Q: The target is a PIN domain from Bacillota, with this sequence: MTAVIDTCVIIDALQSREPFSADAQKLFLAVSNRQFDGILTAKSITDIFYILRRSLHNDALTKECIHKLFVLFDIADTFAVDCQIALGAQTKDYEDAVMIETAKRIGADCIITRNLKDYTAVGIPVYSPADFLSRLTENE

The binder is a nanobody, numbered sequentially rather than by an antibody scheme, and starts as: QVQLVESGGALVQPGGSLRLSCAASGFSIRNANSRWYRQAPGKEREWVAGMVGVLIVTSYEDSVKGRFTISRDDARNTVYLQMNSLKPEDTAVYYCNVLRGRDYWGQGTQVTVSS

In silico complex, binder last:
């Protein structure tokens, strides 16, 4: 099972953001145990770097974290066509629409995000971290 | 009642060692990001060492690399800074910081390195 993981879920895990951090951190454990294939987009990698660097105040530490993300997750390219198609999407947040188009283009099985209401009618299954984790245990 | 309390600061001779502790209460430091800062008299607070707990990644300011080690004991809910080969330039107030959604700071502990 392959899932594209929203940037905010990754940040929730890395910065221990309450109340979301516990389930987000369980996703990191599930990926490291190879229970599913977690995918981040190249666009998300740049967003994660920006957000982490502002809180860690150290470029070298931030780059080492990015390196670890490349080890744990598969990274999908963000194409110009994803951005172009996203311009016509009904999704409120343009950046979310870009991630949705990338997920659909690569044939991912689902998207993992904590903001389910922002992902109506997107043409690919969308789960919260908690929902996705319980589906992993059901399929074992 | 979120609180961070540093301890372990002391007067030591050059070449000596100290272990600073940062005990957290009111929240768990498990998988949280932990950092140590220091501030010498008349200078700005500077970053010394950091740990991203979820990835188990550490990094150090160049002048302390190889001499200082950041670590964490989840059972004791405590962050440590092991400081070896201490130099007079390491003299400062050392502050613990934990990022868990937001920054939490301790009150600081004084380290003095002199003969």
């Amino acid at each position: 099972m392959t899932a594209v993981i929203d940037t905010c879920v990754i940040i929730d895990a890395l910065q221990s953001r309450e109340p979301f951090s516990a389930d987000a951190q369980k996703l990191f454990l599930a990926v490291s145990n190879r229970q599913f294939d977690g995918i981040l987009t190249a666009k998300s990698i740049t967003d994660i770097f920006y957000i982490l660097r502002r809180s860690l105040h150290n470029d070298a530490l931030t780059k080492e974290c990015i390196h670890k993300l490349f080890v744990l997750f598969d990274i999908a390219d963000t194409f110009a066509v994803d951005c172009q198609i996203a311009l016509g999407a009904q999704t409120k947040d343009y950046e979310d629409a870009v991630m949705i188009e990338t997920a659909k283009r690569i044939g991912a099985d689902c998207i993992i995000t904590r903001n389910l209401k922002d992902y109506t009618a997107v043409g690919i299954p969308v789960y919260s971290p908690a929902d996705f984790l319980s589906r992993l245990t059901e399929n074992e | 009642q979120v609180q961070l309390v540093e301890s372990g600061g002391a007067l030591v001779q050059p070449g000596g060692s100290l272990r600073l502790s940062c005990a957290a209460s009111g929240f768990s430091i498990r998988n949280a990001n932990s950092r140590w800062y220091r501030q010498a008299p008349g200078k700005e607070r500077e970053w010394v060492a950091g740990m991203v707990g979820v990835l188990i990644v550490t990094s150090y300011e160049d002048s302390v690399k190889g001499r200082f080690t950041i670590s964490r004991d989840d059972a004791r809910n405590t962050v440590y800074l092991q400081m070896n080969s201490l130099k007079p330039e390491d003299t400062a107030v050392y502050y613990c910081n934990v990022l868990r959604g937001r920054d939490y700071w301790g009150q600081g502990t004084q380290v003095t390195v002199s003969s």

Where does it sit?

A: On a helical target surface including L14, Q25, F28, L56, L61 and C65, bordered by loop residues S16 to E18, H57 and N58. All structures and binding effects here are a model's plausible guesses, not measurements.

Q: Each design alters the template, the best binder so far. What about S59I in CDR2, where the serine rests against target L61?

A: It is predicted to be deleterious. The model cannot place the binder reliably, perhaps because branched isoleucine needs more room than serine.

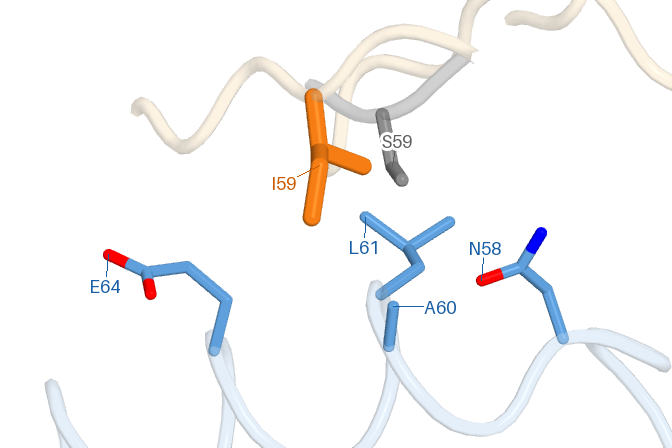
S59I near target N58, A60, L61 and E64, with the old side chain gray, the new orange and the target blue. The close-ups each come from a single predicted structure, whose polar contacts are dashed; only those that persist from model to model count as bonds in the text.

Q: And R30K with L99E? In CDR1, R30 has no lasting target contact, while L99 in CDR3 lies against target Q15.

A: The pair is predicted to be beneficial and becomes the template. K30 makes no lasting contact either, and E99 only grazes target Q15 and S55. Glutamate may suit these polar neighbors, but the contacts explain little, and neither change is tried alone.

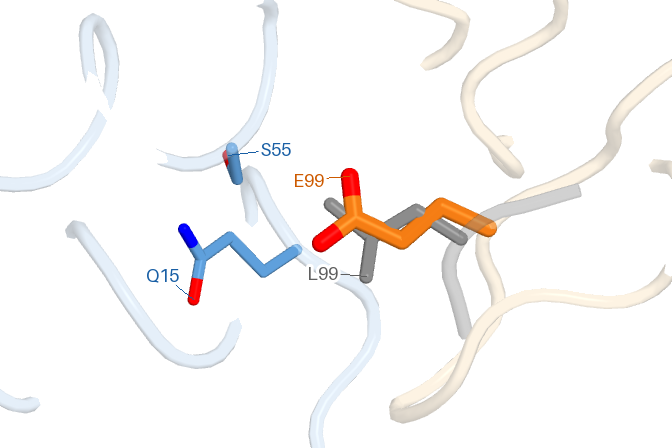
L99E beside target Q15 and S55.

Q: What about N31S with N33L in CDR1? N31 hydrogen-bonds to target Q25 and, through its backbone, to S16. N33 bonds to the target's L14 backbone and touches L56.

A: Together they are predicted to be strongly deleterious, and no dependable pose emerges. Serine is shorter and leucine's side chain cannot hydrogen-bond, so both polar anchors may suffer.

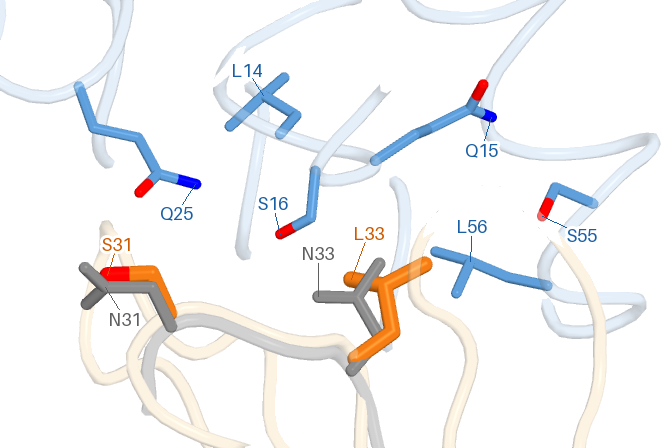
N31S and N33L amid target L14, S16, Q25 and L56.

Q: What if the serine against target L61 becomes leucine, S59L?

A: The prediction is strongly deleterious. The binder's placement is uncertain, as with isoleucine, suggesting that bulky, branched side chains fit poorly here.

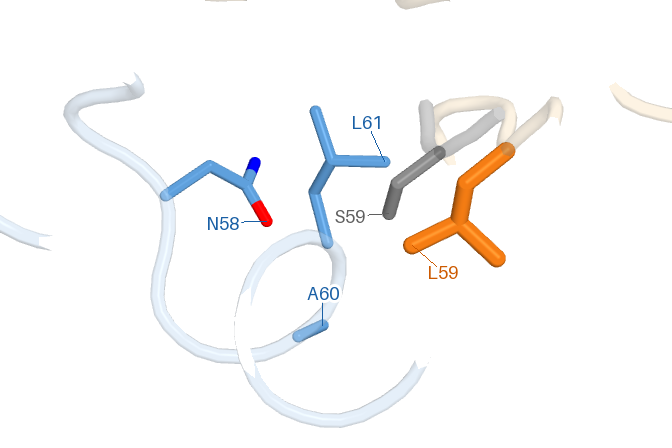
S59L near target N58, A60 and L61.

Q: And N31S alone, changing the partner of target S16 and Q25?

A: It is predicted to be strongly deleterious by itself. S31 keeps the backbone bond to S16 but loses both the hydrogen bond and the packing with Q25. Serine probably cannot reach that far.

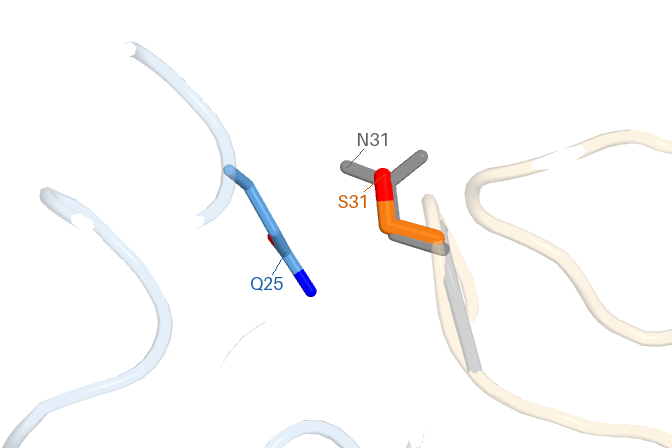
N31S beside target Q25.

Q: How about N31R with S59D, at the positions facing target S16 and Q25, and L61, respectively?

A: This design is predicted to be strongly deleterious. R31 keeps the S16 bond and lies against Q25 without hydrogen-bonding to it, while D59 still touches L61. The missing bond echoes N31S, though a charge beside leucine could also cost something.

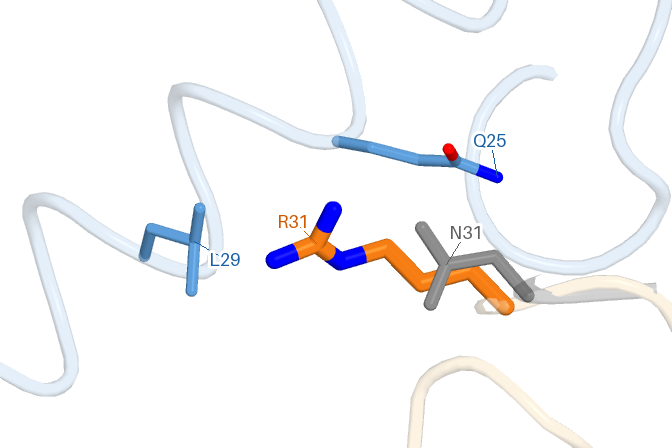
N31R near target Q25 and L29.

Q: In CDR3, G101 bonds backbone to backbone with target Q15 and S16. What does G101I do?

A: A strongly deleterious effect is predicted, with no trustworthy pose. Such close backbone pairing may depend on glycine's small size and flexibility.

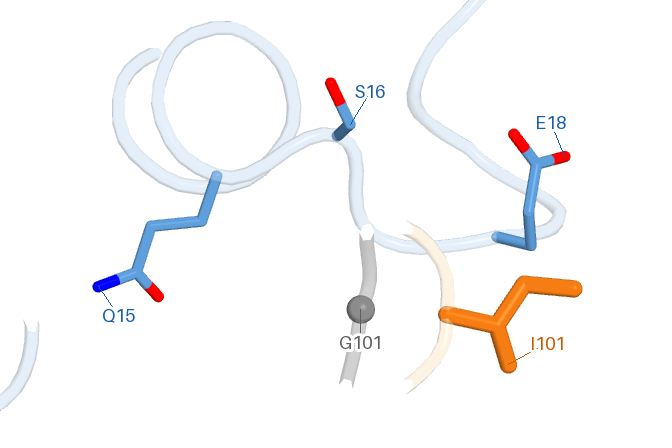
G101I near target Q15, S16 and E18.

Q: And R35W in CDR1, where arginine hydrogen-bonds to the backbone of target S55?

A: That is predicted to be deleterious. W35 trades the bond for packing against target L56 and L61, and binder V57 also reaches L61. However, binder N31 loses its bond to Q25, and G101 its bond to Q15. The ring may nudge the binder out of register.

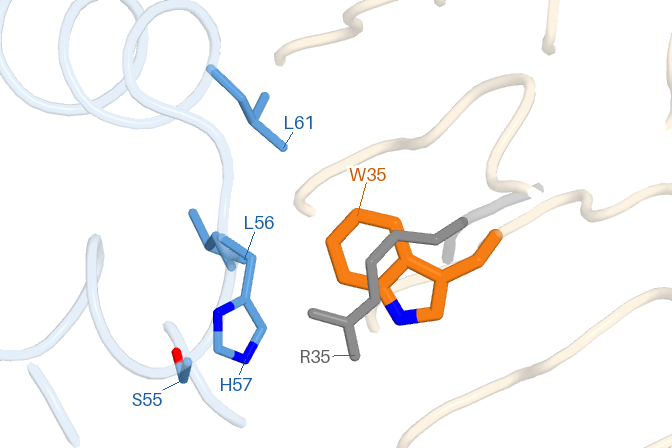
R35W among target S55, L56, H57 and L61.

Q: What about V52Y with L55F in CDR2? V52 contacts target L56, L61 and C65, and L55 contacts target L14, F28, C65 and K68.

A: The combination is predicted to be strongly deleterious and leaves the pose unresolved. The rings may overfill a snug, largely hydrophobic patch, though either could be responsible.

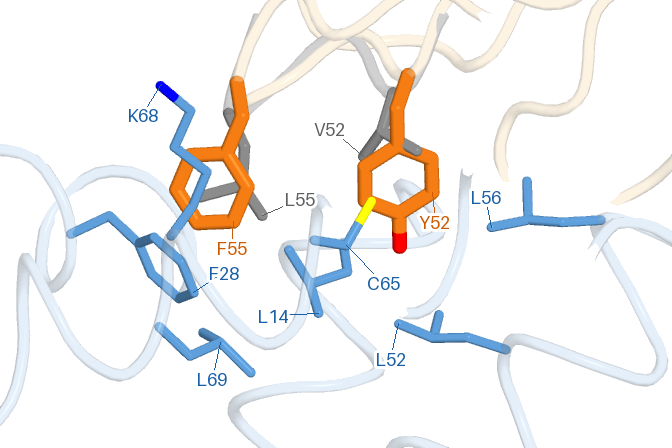
V52Y and L55F amid target L14, F28, L56, C65 and K68.

Q: In the same loop, V54 sits against target L14, Q25 and F28. How does V54L fare?

A: It is predicted to be strongly beneficial and joins the template. L54 keeps those neighbors and also reaches target A13, probably filling hydrophobic space that valine leaves empty. Elsewhere, binder W47 gains contact with target L61, and E99 hydrogen-bonds to target S55.

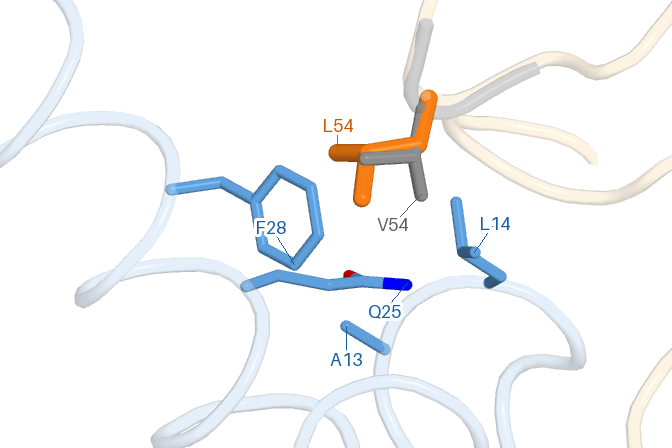
V54L among target A13, L14, Q25 and F28.

Q: And M51Y with S59M in CDR2? M51 only brushes target L61, while S59 now lies against A60 and L61.

A: These are predicted to be deleterious together. Y51 has no persistent target contact, and M59 keeps serine's neighbors. Binder V57 gains contact with L61, but W47 loses it, and N33 loses target L56. The added bulk may disturb the surrounding packing.

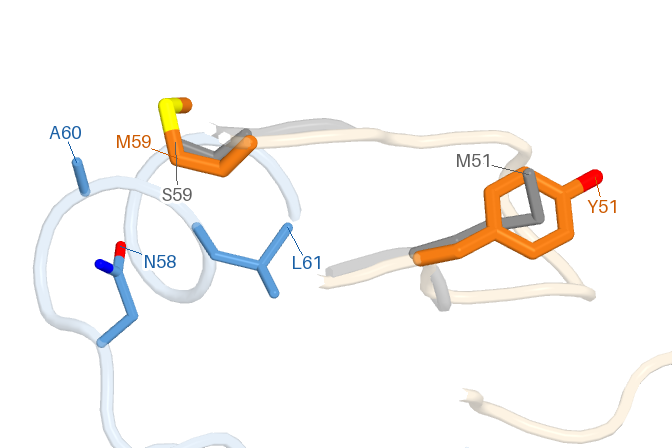
M51Y and S59M near target N58, A60 and L61.

Q: What about E99Y, where the binder's glutamate touches target Q15 and hydrogen-bonds to S55?

A: The change is predicted to be deleterious. Y99 rests against both without that hydrogen bond, and binder G101 loses its backbone bond to target S16. The ring probably shifts CDR3.

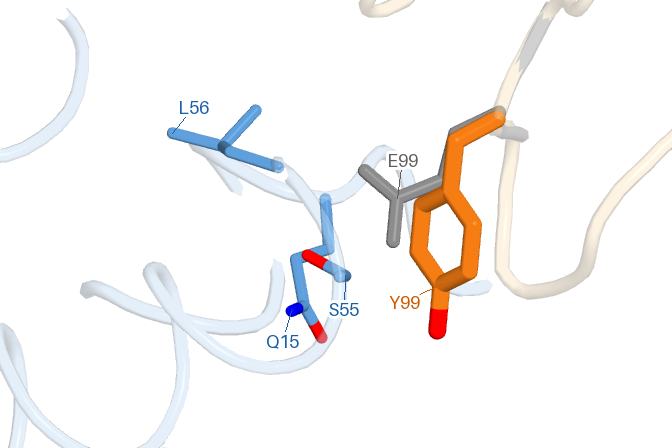
E99Y near target Q15, S55 and L56.

Q: And N33D with L54M? N33 bonds to the target's L14 backbone and touches L56, while L54 sits among A13, L14, Q25 and F28.

A: The model predicts a strongly deleterious result and offers no reliable placement. Aspartate lacks asparagine's hydrogen-bond donor, and flexible methionine may fit less well than leucine. Their effects cannot be separated.

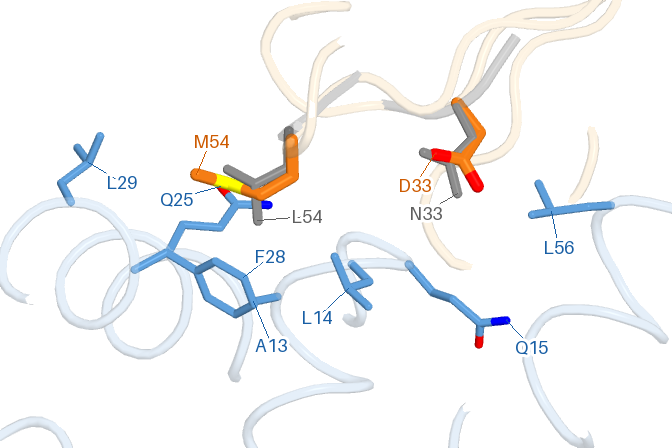
N33D and L54M amid target A13, L14, Q25, F28 and L56.

Q: How about N33L with R100W? N33 has those L14 and L56 contacts, and R100 in CDR3 touches target S16 and forms a salt bridge with E18.

A: This pair is predicted to be strongly deleterious. L33 keeps L56 but loses the L14 bond, and W100 lies against S16 and E18 with no salt bridge. Binder R35 loses contact with L56, and framework Y37 and W47 lose their bonds to target H57 and the L56 backbone. Giving up polar anchors may loosen the wider interface.

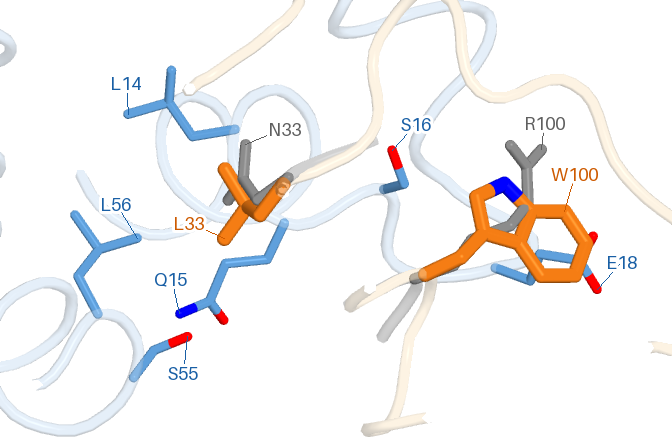
N33L and R100W amid target L14, S16, E18 and L56.

Q: And R35K with R100Y? R35 bonds to the target's S55 backbone and touches L56, while R100 meets S16 and pairs with E18.

A: They are predicted to be beneficial and enter the template. K35 preserves arginine's contacts. Y100 lies against S16 and E18, replacing the salt bridge with a hydrogen bond to E18. Tyrosine may usefully combine packing with a polar tip, but neither change can take sole credit.

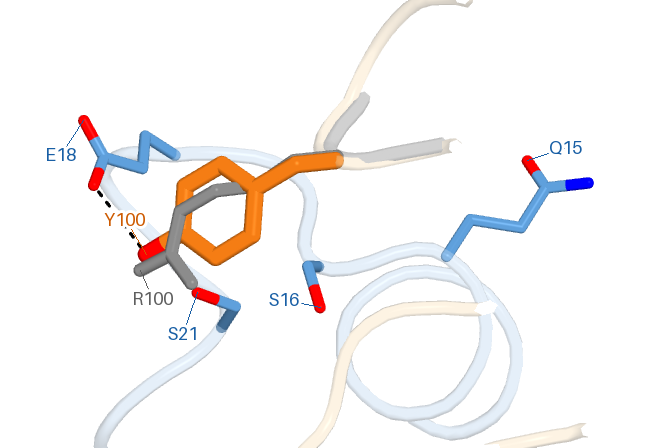
R100Y near target Q15, S16, E18 and S21.

Q: What about L54K with G101N? L54 nestles among target A13, L14, Q25 and F28, and G101 pairs with the Q15 and S16 backbone.

A: This is predicted to be strongly deleterious, with the binder's position left in doubt. Lysine would put a charge in a mostly hydrophobic pocket, and asparagine may hinder the backbone pairing.

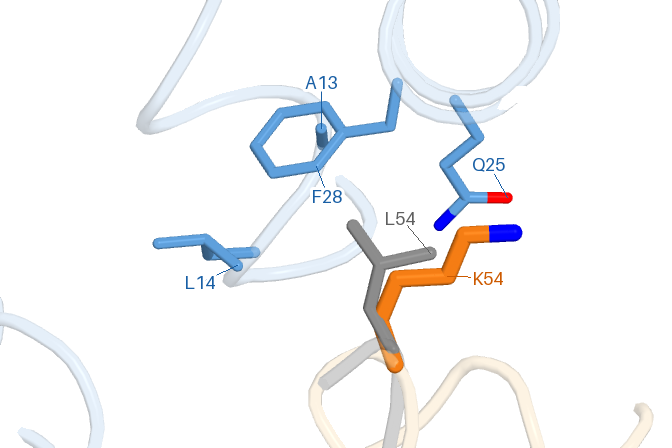
L54K among target A13, L14, Q25 and F28.

Q: And G101K, at that same partner of target Q15 and S16?

A: It is predicted to be deleterious. K101 touches target E18, but the backbone bonds disappear, as does the packing of binder E99 against Q15 and of Y100 against E18. As with isoleucine, a side chain here seems to displace the loop.

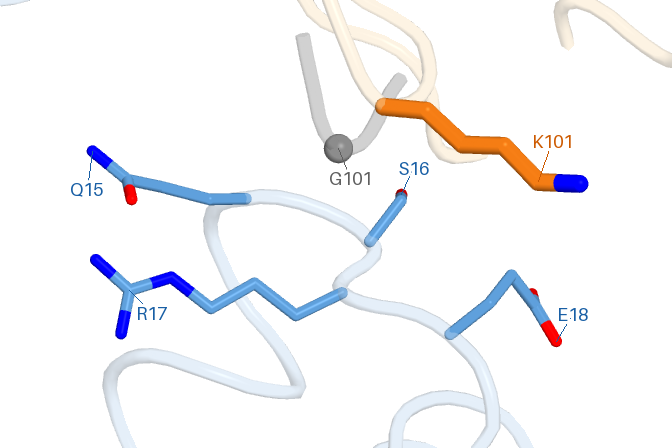
G101K near target Q15, S16, R17 and E18.

Q: Which design is best overall?

A: The template carrying R30K, R35K, V54L, L99E and R100Y. It is predicted to be far better than the start, with a confidently modelled interface. Its sequence is: QVQLVESGGALVQPGGSLRLSCAASGFSIKNANSKWYRQAPGKEREWVAGMVGLLIVTSYEDSVKGRFTISRDDARNTVYLQMNSLKPEDTAVYYCNVEYGRDYWGQGTQVTVSS

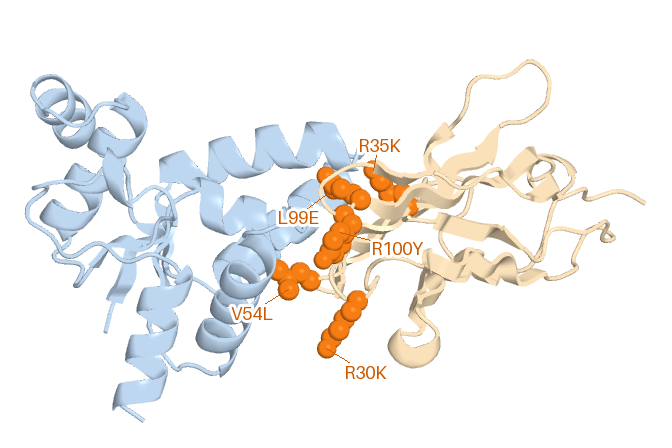
The final complex, target pale blue and binder pale orange, with side chains that differ from the start as orange spheres.

Q: So what does this target want from a binder?

A: The predictions favor an aliphatic CDR2 center ringed by hydrogen bonds. Leucine at binder position 54, facing target A13, L14, Q25 and F28, gives the clearest gain, with binder V52 and L55 covering the adjoining hydrophobic surface and S59 staying small beside target L61.

Around that center, they favor binder N31 for target Q25, N33 for the L14 backbone, and a lysine or arginine at 35 for the S55 backbone. Framework Y37 and W47 hold the target's L56 to N58 stretch. In CDR3, they favor glutamate at 99 for target Q15 and S55, a hydrogen-bond donor such as tyrosine at 100 for E18, and glycine at 101 for backbone pairing.

They argue against branched bulk at binder 59, rings at 35 or 99, and larger residues at 101. With less certainty, since these changes come in pairs, they also disfavor rings at 52 and 55, charge at 54, and replacing N33.